Fitting a nanobody to a TetR/AcrR family regulator

How does a binder cover exposed hydrophobic side chains when charged groups lie all around them? That is the problem posed by a mostly helical site on a TetR/AcrR family transcriptional regulator from Alphaproteobacteria, where tryptophan, valine and leucine sit among acids, amides and a few bases.

The target: MNLTLREELKAKKQAYVQDEILATAAKLFADGGIRGVTIDDIASSLGYTKSVVYYYFKNKNQVLWEIFTKIHDAWWADMETLVDTDDAPDAMLASMIRKHALNVLDRAAWSAIYFRDQGELTDAQQKVITKRKREYDQLFKQVYQKGVEQGIFQDIPTTLVVNSIIGICNSTPAWYKSGGPLTPDRIADYYASLVLDGCRVPANS

The starting nanobody: QLQLVESGGGLVQAGGSMRLSCAASRNIVYYPVGWHRQAPGKQRELVAKIYASTTNYADSVKGRFTISRDNTKNTVYLQMNSLKVEDTAVYYCAAGFPRSKKIYWGQGTQVTVSS

The predicted pose of the binder on its target:
Amino acid sequence: MNLTLREELKAKKQAYVQDEILATAAKLFADGGIRGVTIDDIASSLGYTKSVVYYYFKNKNQVLWEIFTKIHDAWWADMETLVDTDDAPDAMLASMIRKHALNVLDRAAWSAIYFRDQGELTDAQQKVITKRKREYDQLFKQVYQKGVEQGIFQDIPTTLVVNSIIGICNSTPAWYKSGGPLTPDRIADYYASLVLDGCRVPANS
Amino acid sequence: QLQLVESGGGLVQAGGSMRLSCAASRNIVYYPVGWHRQAPGKQRELVAKIYASTTNYADSVKGRFTISRDNTKNTVYLQMNSLKVEDTAVYYCAAGFPRSKKIYWGQGTQVTVSS
Repeated sequence: MNLTLREELKAKKQAYVQDEILATAAKLFADGGIRGVTIDDIASSLGYTKSVVYYYFKNKNQVLWEIFTKIHDAWWADMETLVDTDDAPDAMLASMIRKHALNVLDRAAWSAIYFRDQGELTDAQQKVITKRKREYDQLFKQVYQKGVEQGIFQDIPTTLVVNSIIGICNSTPAWYKSGGPLTPDRIADYYASLVLDGCRVPANS
Repeated sequence: QLQLVESGGGLVQAGGSMRLSCAASRNIVYYPVGWHRQAPGKQRELVAKIYASTTNYADSVKGRFTISRDNTKNTVYLQMNSLKVEDTAVYYCAAGFPRSKKIYWGQGTQVTVSS
């Protein structure tokens, strides 16, 4: 079914407004917590009425759910692309660490909510997110374990390595300040080097 | 593009054994890999799946079929024991995540179990 030009422009405007609402909500939620922020607060911050926000989102839970799903889907798509290659396990793990660190920092407010506020979701939604987080971690575990089997990585407990990788990357919203000399690219590079230098079997030792 | 090639099918008498192989053109260790089968006039069904250290089997084959993999050869196997005429089907290898838009399929290999 082909859309007319008018329908395409309307869909673009609606997506733009939805993205504005979500970005504003994420900032307000990250700063003030979920319970302290109302639909009115989100609307007022954008110069919208609450009717505009309600046109796009049934309630605050739907706004929160969209933040969770959109950030996870973006992260998943990136990791899926990285594992769908012929890279060796060490190169692949380095790329995954860099990309995860950059993804966390790219939308720090969204990331903070994703890590901190899962308990504000419904029970059913929490179960979905728990499963998605487990599947995401499993990608890192598979790459590490493959490298151990190939003699590229030391036989360090896989869960410990992956929890360490995820932990250092996920901590960055709590301390990172933009505008300083430590850029997201440098953080990502240092984290990748730190982990790989600690995990590799030395090639000529 | 990842390519999957099944082999090992053929004719076998009921009660016999057969091993199918799914050879991948590149690394498949990071994907869930499954064997599916399609009998004449029936829908394709999942038979066995392996991902990480976890295996799953259809009830109709539990205890008779074993899925395994050799990551050094990029190959997944289906060991089929105590074969029944009802196991007659084209067997397909598939690799990919259920949420992915891209699932890689092999061409299939015929397994025929004669009484």

Every structure and outcome here is a computed prediction, with nothing measured in a lab. Numbering runs sequentially along each chain, without an antibody scheme.

At the outset, the binder's CDR1 lies against target Val83, Asp84 and Lys146, CDR2 meets Gln138 and Gln142, and CDR3 reaches Trp76, Glu80 and Glu135. Each candidate makes swaps in the best binder so far, the incumbent.

1. As a variant of the starting design, Tyr30→Val/Tyr31→Ile/Ala52→Met/Tyr104→Arg is predicted to be a far weaker binder. In the incumbent, Tyr30 rests against target Val83, Met92, Gln142, Val143 and Lys146, while binder Tyr31 and Tyr104 hydrogen-bond to target Asp84. All three rings go at once and the candidate cannot be placed reliably, so we cannot single out a culprit.

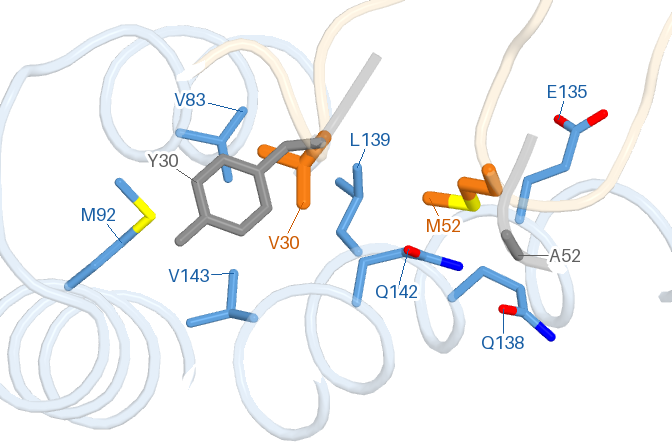
Tyr30→Val and Ala52→Met near target Val83, Met92 and Gln142, with old side chains gray, new ones orange and target residues blue. In every panel, a dashed line is a polar contact in that particular model; the discussion ignores those that don't recur across predictions.

2. With Asn27→Asp/Tyr31→Glu/Tyr51→Gln/Ala52→Arg, predicted affinity falls steeply. Binder Tyr31 gives way to an acid beside target Asp84, and CDR2 loses the ring that lies on target Gln138 and Gln142. Charge repulsion may contribute, though there is no dependable complex to inspect.

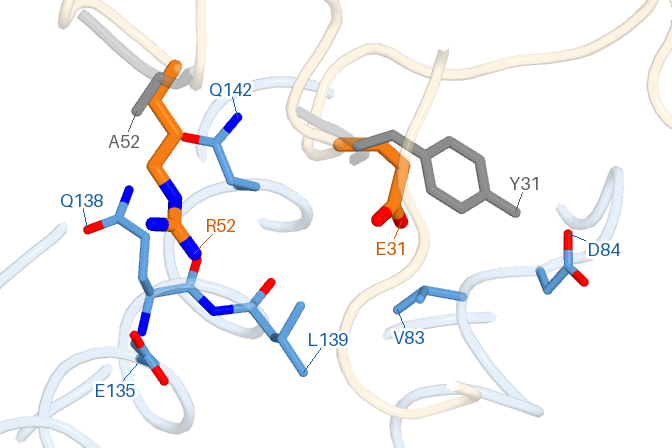
Ala52→Arg and Tyr31→Glu, laid onto the earlier pose, with target Asp84, Gln138 and Gln142.

3. When Tyr31→Phe/Ile103→Val is modelled, the complex is stabilized. Without its hydroxyl, binder residue 31 gives up the hydrogen bond to target Asp84 and packs against both Val83 and Asp84. Binder Tyr51 also gains a hydrogen bond to target Gln142. Better nonpolar contact is a plausible reason, although the swap at 103, which makes no lasting contact, could act indirectly. Both swaps carry forward.

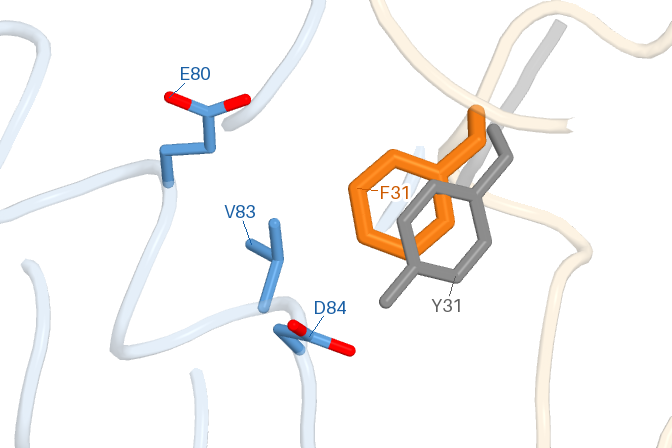
Tyr31→Phe beside target Glu80, Val83 and Asp84.

4. Phe31→Tyr/Tyr51→Trp/Phe97→Leu/Arg99→Tyr is, by prediction, a large impairment. Binder Tyr31 recovers its bond to target Asp84, Trp51 lies on target Glu135, Gln138 and Leu139, and residue 97 moves from target Trp76 and Leu139 to Glu80 and Val83. Tyrosine at 99 hydrogen-bonds to target Glu135 but cannot replace arginine's salt bridge, which may be part of the cost.

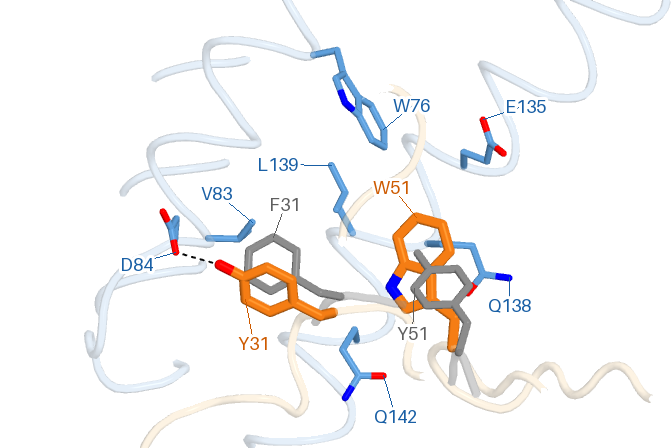
Tyr51→Trp and Phe31→Tyr with target Asp84, Glu135, Gln138 and Leu139.

5. As a variant of the incumbent, Arg26→Ser/Phe31→Asn/Lys102→Trp/Tyr104→Met is expected to bind much more weakly. Three of the replaced residues converge on target Asp84: Arg26 with a salt bridge, Phe31 with its ring and Tyr104 with a hydrogen bond. Dismantling that cluster could explain why no convincing binding arrangement emerges.

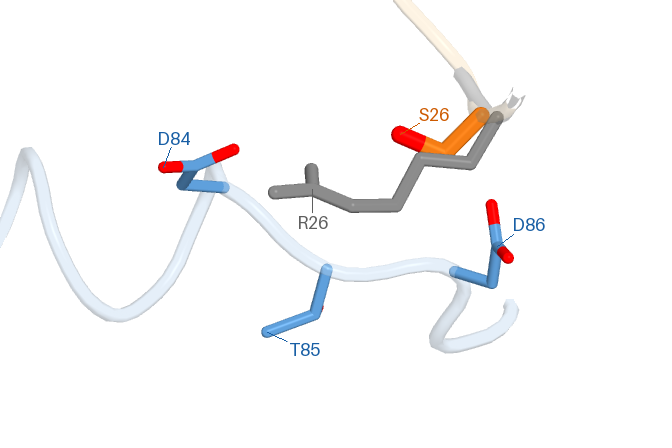
Arg26→Ser, superimposed on the earlier pose, beside target Asp84, Thr85 and Asp86.

6. With Pro32→Val/Tyr51→Trp/Thr54→Asp/Lys101→Asp, computed affinity rises. The larger ring of binder Trp51 spans target Trp76, Glu135, Gln138 and Leu139 while keeping a hydrogen bond to Gln142. In CDR3, Pro98 gains packing and a backbone hydrogen bond with target Trp76. Only Trp51 among the new residues touches the target steadily, but it also appears in the losing fourth candidate, so its companions seem to matter. All four swaps join the incumbent.

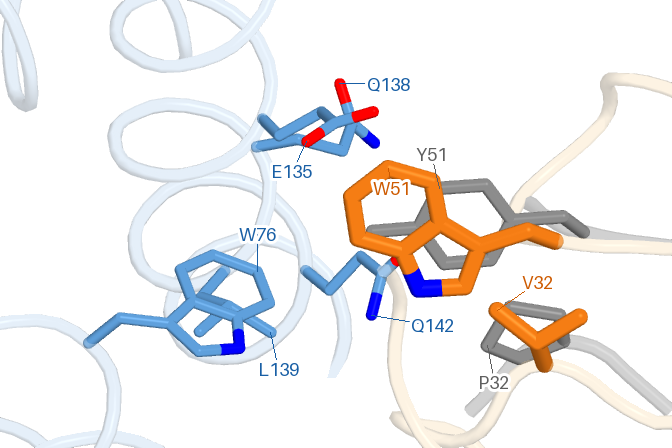
Tyr51→Trp and Pro32→Val with target Trp76, Glu135, Leu139 and Gln142.

7. When Asn27→Asp/Ser100→Tyr is modelled, the complex is strongly destabilized. Binder Asp27 gains a salt bridge to target Lys146, and Tyr100 leans on target Trp76 and Glu80. Yet two hydrogen bonds disappear, from binder Ser100 to target Glu80 and from binder Trp51 to target Gln142. This mixed exchange does not readily explain so large a drop.

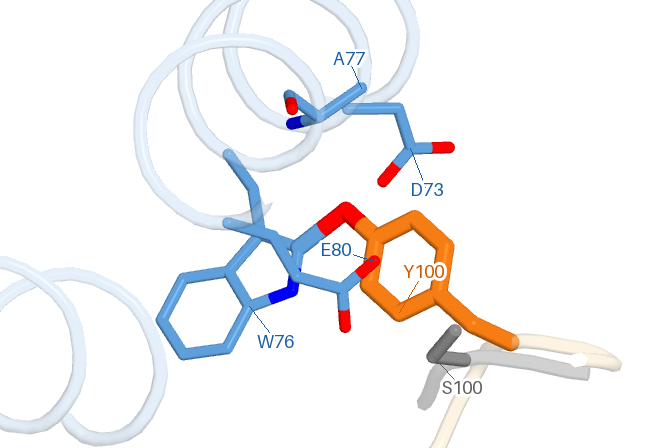
Ser100→Tyr beside target Asp73, Trp76 and Glu80.

8. For Tyr30→Glu/Phe97→Asn, the prediction is a severe impairment. Both rings contact target Val83 in the incumbent, with Tyr30 also reaching target Met92 and Val143, and Phe97 target Leu139. An acid and a short amide probably suit that nonpolar patch poorly, though the candidate's position is too uncertain to check.

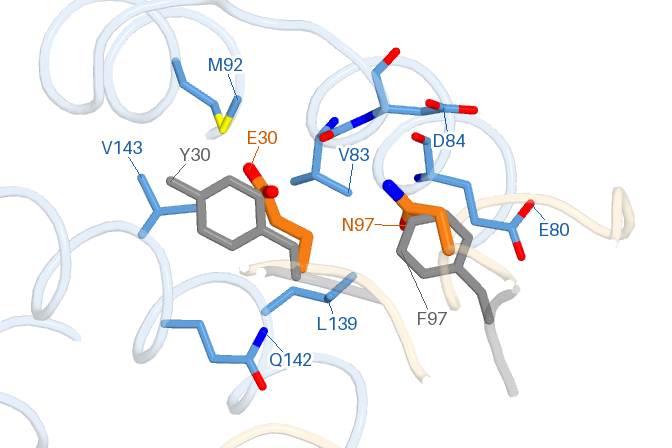
Tyr30→Glu and Phe97→Asn, laid onto the earlier pose, near target Val83, Met92 and Leu139.

9. Arg26→Tyr/Phe31→Leu/Phe97→Val/Tyr104→Gly makes a far weaker predicted binder than the incumbent. All four original residues touch target Asp84, and the swaps remove both the charge and the hydroxyl that pair with it. No trustworthy complex results, perhaps because that acid is left short of partners.

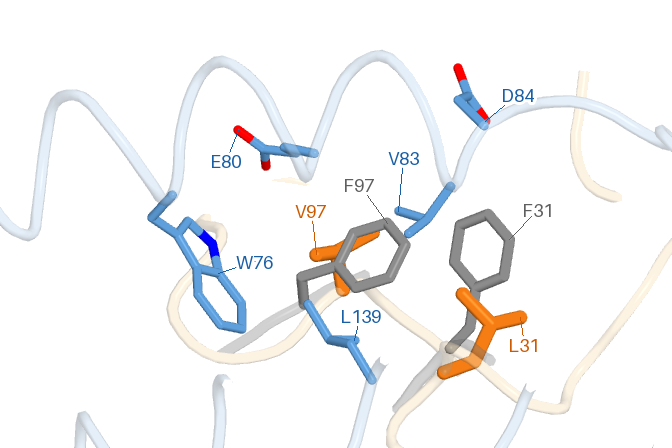
Phe97→Val and Phe31→Leu with target Glu80, Val83, Asp84 and Leu139.

10. With Arg26→Asn/Tyr30→Thr, expected affinity drops sharply. Binder Asn26 still touches target Asp86 but has no salt bridge to Asp84. Binder Thr30 reaches only target Val83 and Leu139, and hydrogen bonds from binder Trp51 and Pro98 vanish too. Changes in CDR1 thus appear to disturb the other loops.

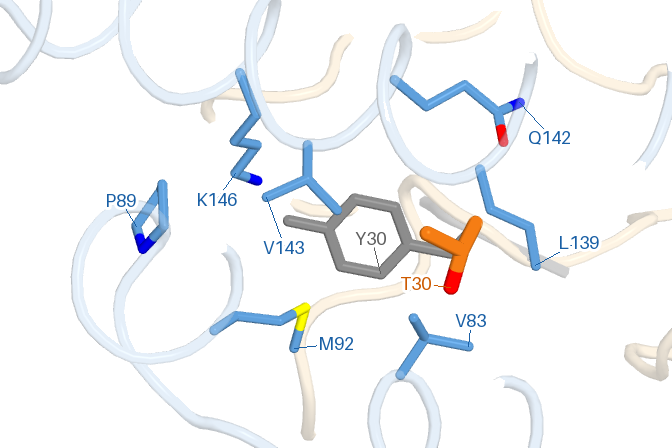
Tyr30→Thr among target Val83, Met92, Leu139 and Lys146.

11. Modelling Tyr30→Phe/Phe31→Tyr/Phe97→Leu/Arg99→His greatly destabilizes the complex. The swaps look conservative, yet the binder finds no clear placement. In the incumbent, Arg99 hydrogen-bonds to target His72 and pairs with Glu135. Histidine, shorter and mostly neutral, is unlikely to do both, although the other swaps may share the blame.

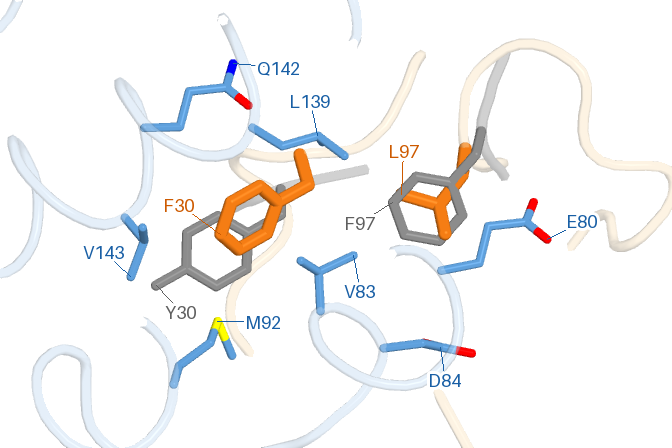
Tyr30→Phe and Phe97→Leu near target Val83, Met92 and Leu139.

12. Arg26→Tyr/Trp51→Ile comes out as a major predicted impairment. One swap removes the binder's salt bridge to target Asp84, and the other removes the broad ring lying across target Trp76 and Leu139. Without a reliable structure or either swap alone, we cannot divide the cost.

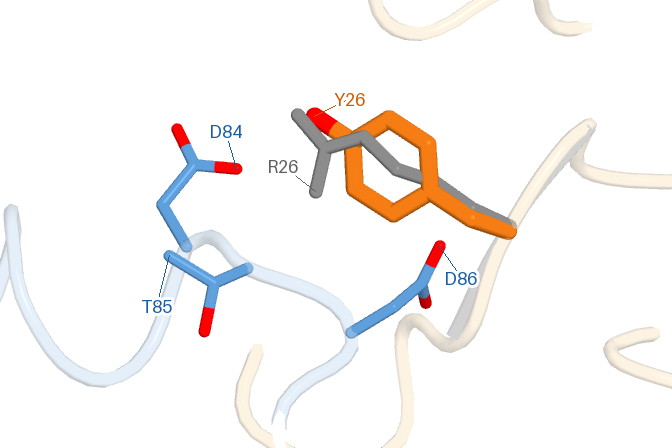
Arg26→Tyr, overlaid on the earlier pose, beside target Asp84, Thr85 and Asp86.

13. As a variant of the incumbent, Phe31→Glu/Pro98→Ile is computed to be a much weaker binder. As in the second candidate, glutamate at 31 would face target Asp84, which suggests repulsion. Replacing binder Pro98 might also reshape the loop over target Trp76 and Glu135, but the new contacts remain unresolved.

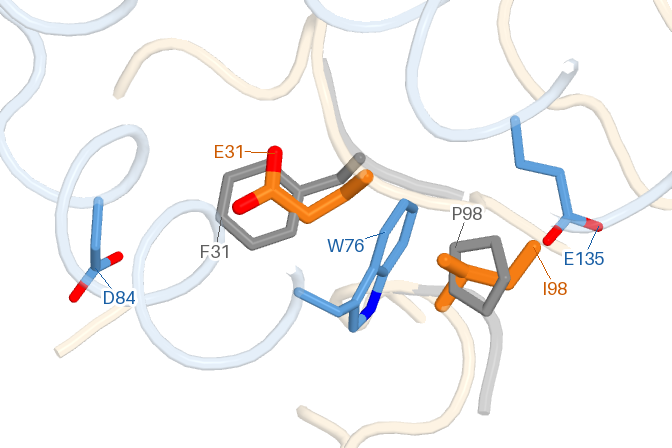
Pro98→Ile and Phe31→Glu with target Trp76, Asp84 and Glu135.

14. With Tyr30→Val/Ser53→Thr/Phe97→Arg/Pro98→Leu, predicted affinity rises. Where binder Phe97 only packs against target Glu80 and Asp84, Arg97 forms salt bridges with both. Binder Val30 settles on target Glu80, Val83 and Asp84, Leu98 still covers target Trp76 and Glu135, and Thr53 merely grazes target Gln138. Binder Asn27 gains hydrogen bonds to the target backbone at Val83 and Thr85, while binder Trp51 and Ser100 lose their hydrogen bonds. Charge pairing plausibly helps, but no swap is isolated. Valine at 30 also features in the losing first candidate, so context seems important. All four swaps are kept.

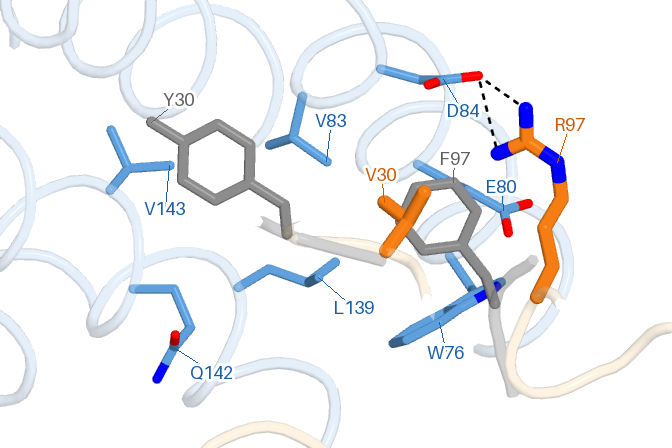
Tyr30→Val and Phe97→Arg beside target Glu80, Val83 and Asp84.

15. When Thr53→Arg/Arg99→Leu is modelled, the complex is heavily destabilized. Leucine can supply neither Arg99's hydrogen bond to target His72 nor its salt bridge to Glu135. That loss is a likely cause, though a bulky arginine at binder position 53 may also interfere, and no settled pose is available to tell us.

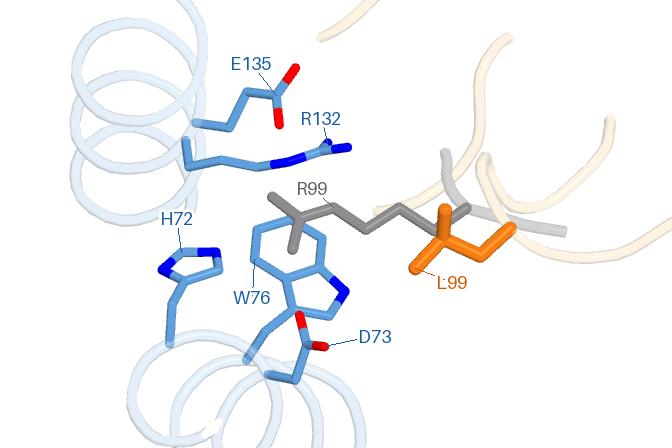
Arg99→Leu, laid onto the earlier pose, among target His72, Trp76, Arg132 and Glu135.

The best design is therefore the fourteenth candidate, predicted to bind far better than the start. It carries Tyr30→Val/Tyr31→Phe/Pro32→Val/Tyr51→Trp/Ser53→Thr/Thr54→Asp/Phe97→Arg/Pro98→Leu/Lys101→Asp/Ile103→Val.

Its sequence: QLQLVESGGGLVQAGGSMRLSCAASRNIVVFVVGWHRQAPGKQRELVAKIWATDTNYADSVKGRFTISRDNTKNTVYLQMNSLKVEDTAVYYCAAGRLRSDKVYWGQGTQVTVSS

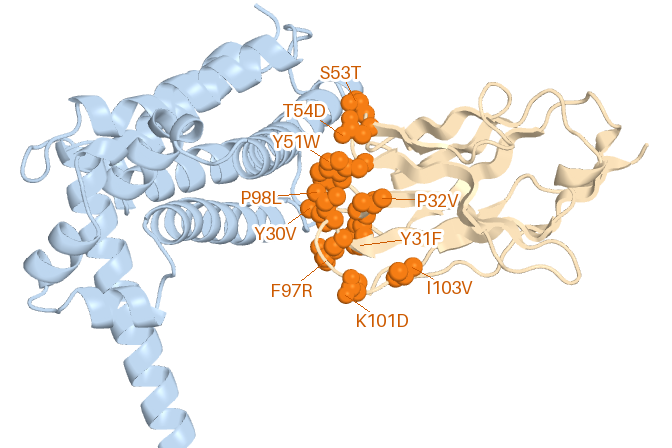
The whole final complex, target pale blue and binder pale orange, with side chains that differ from the start as orange spheres.

So what does this target want? The predictions favor long, positive side chains facing its acids: binder Arg26 at target Asp84, Arg97 between target Glu80 and Asp84, and Arg99 at target Glu135 and His72. They favor nonpolar cover for target Trp76, supplied by binder Trp51 and Leu98, and for target Val83, supplied by binder Val29 and Val30. An amide at binder position 27 adds hydrogen bonds to the target backbone.

They disfavor designs that give up binder Arg26 or Arg99, or that put acids at binder positions 27, 30 or 31. Because every candidate combines swaps, these are preferences for combinations, and the favored one covers the hydrophobic patches while giving the neighboring acids a partner.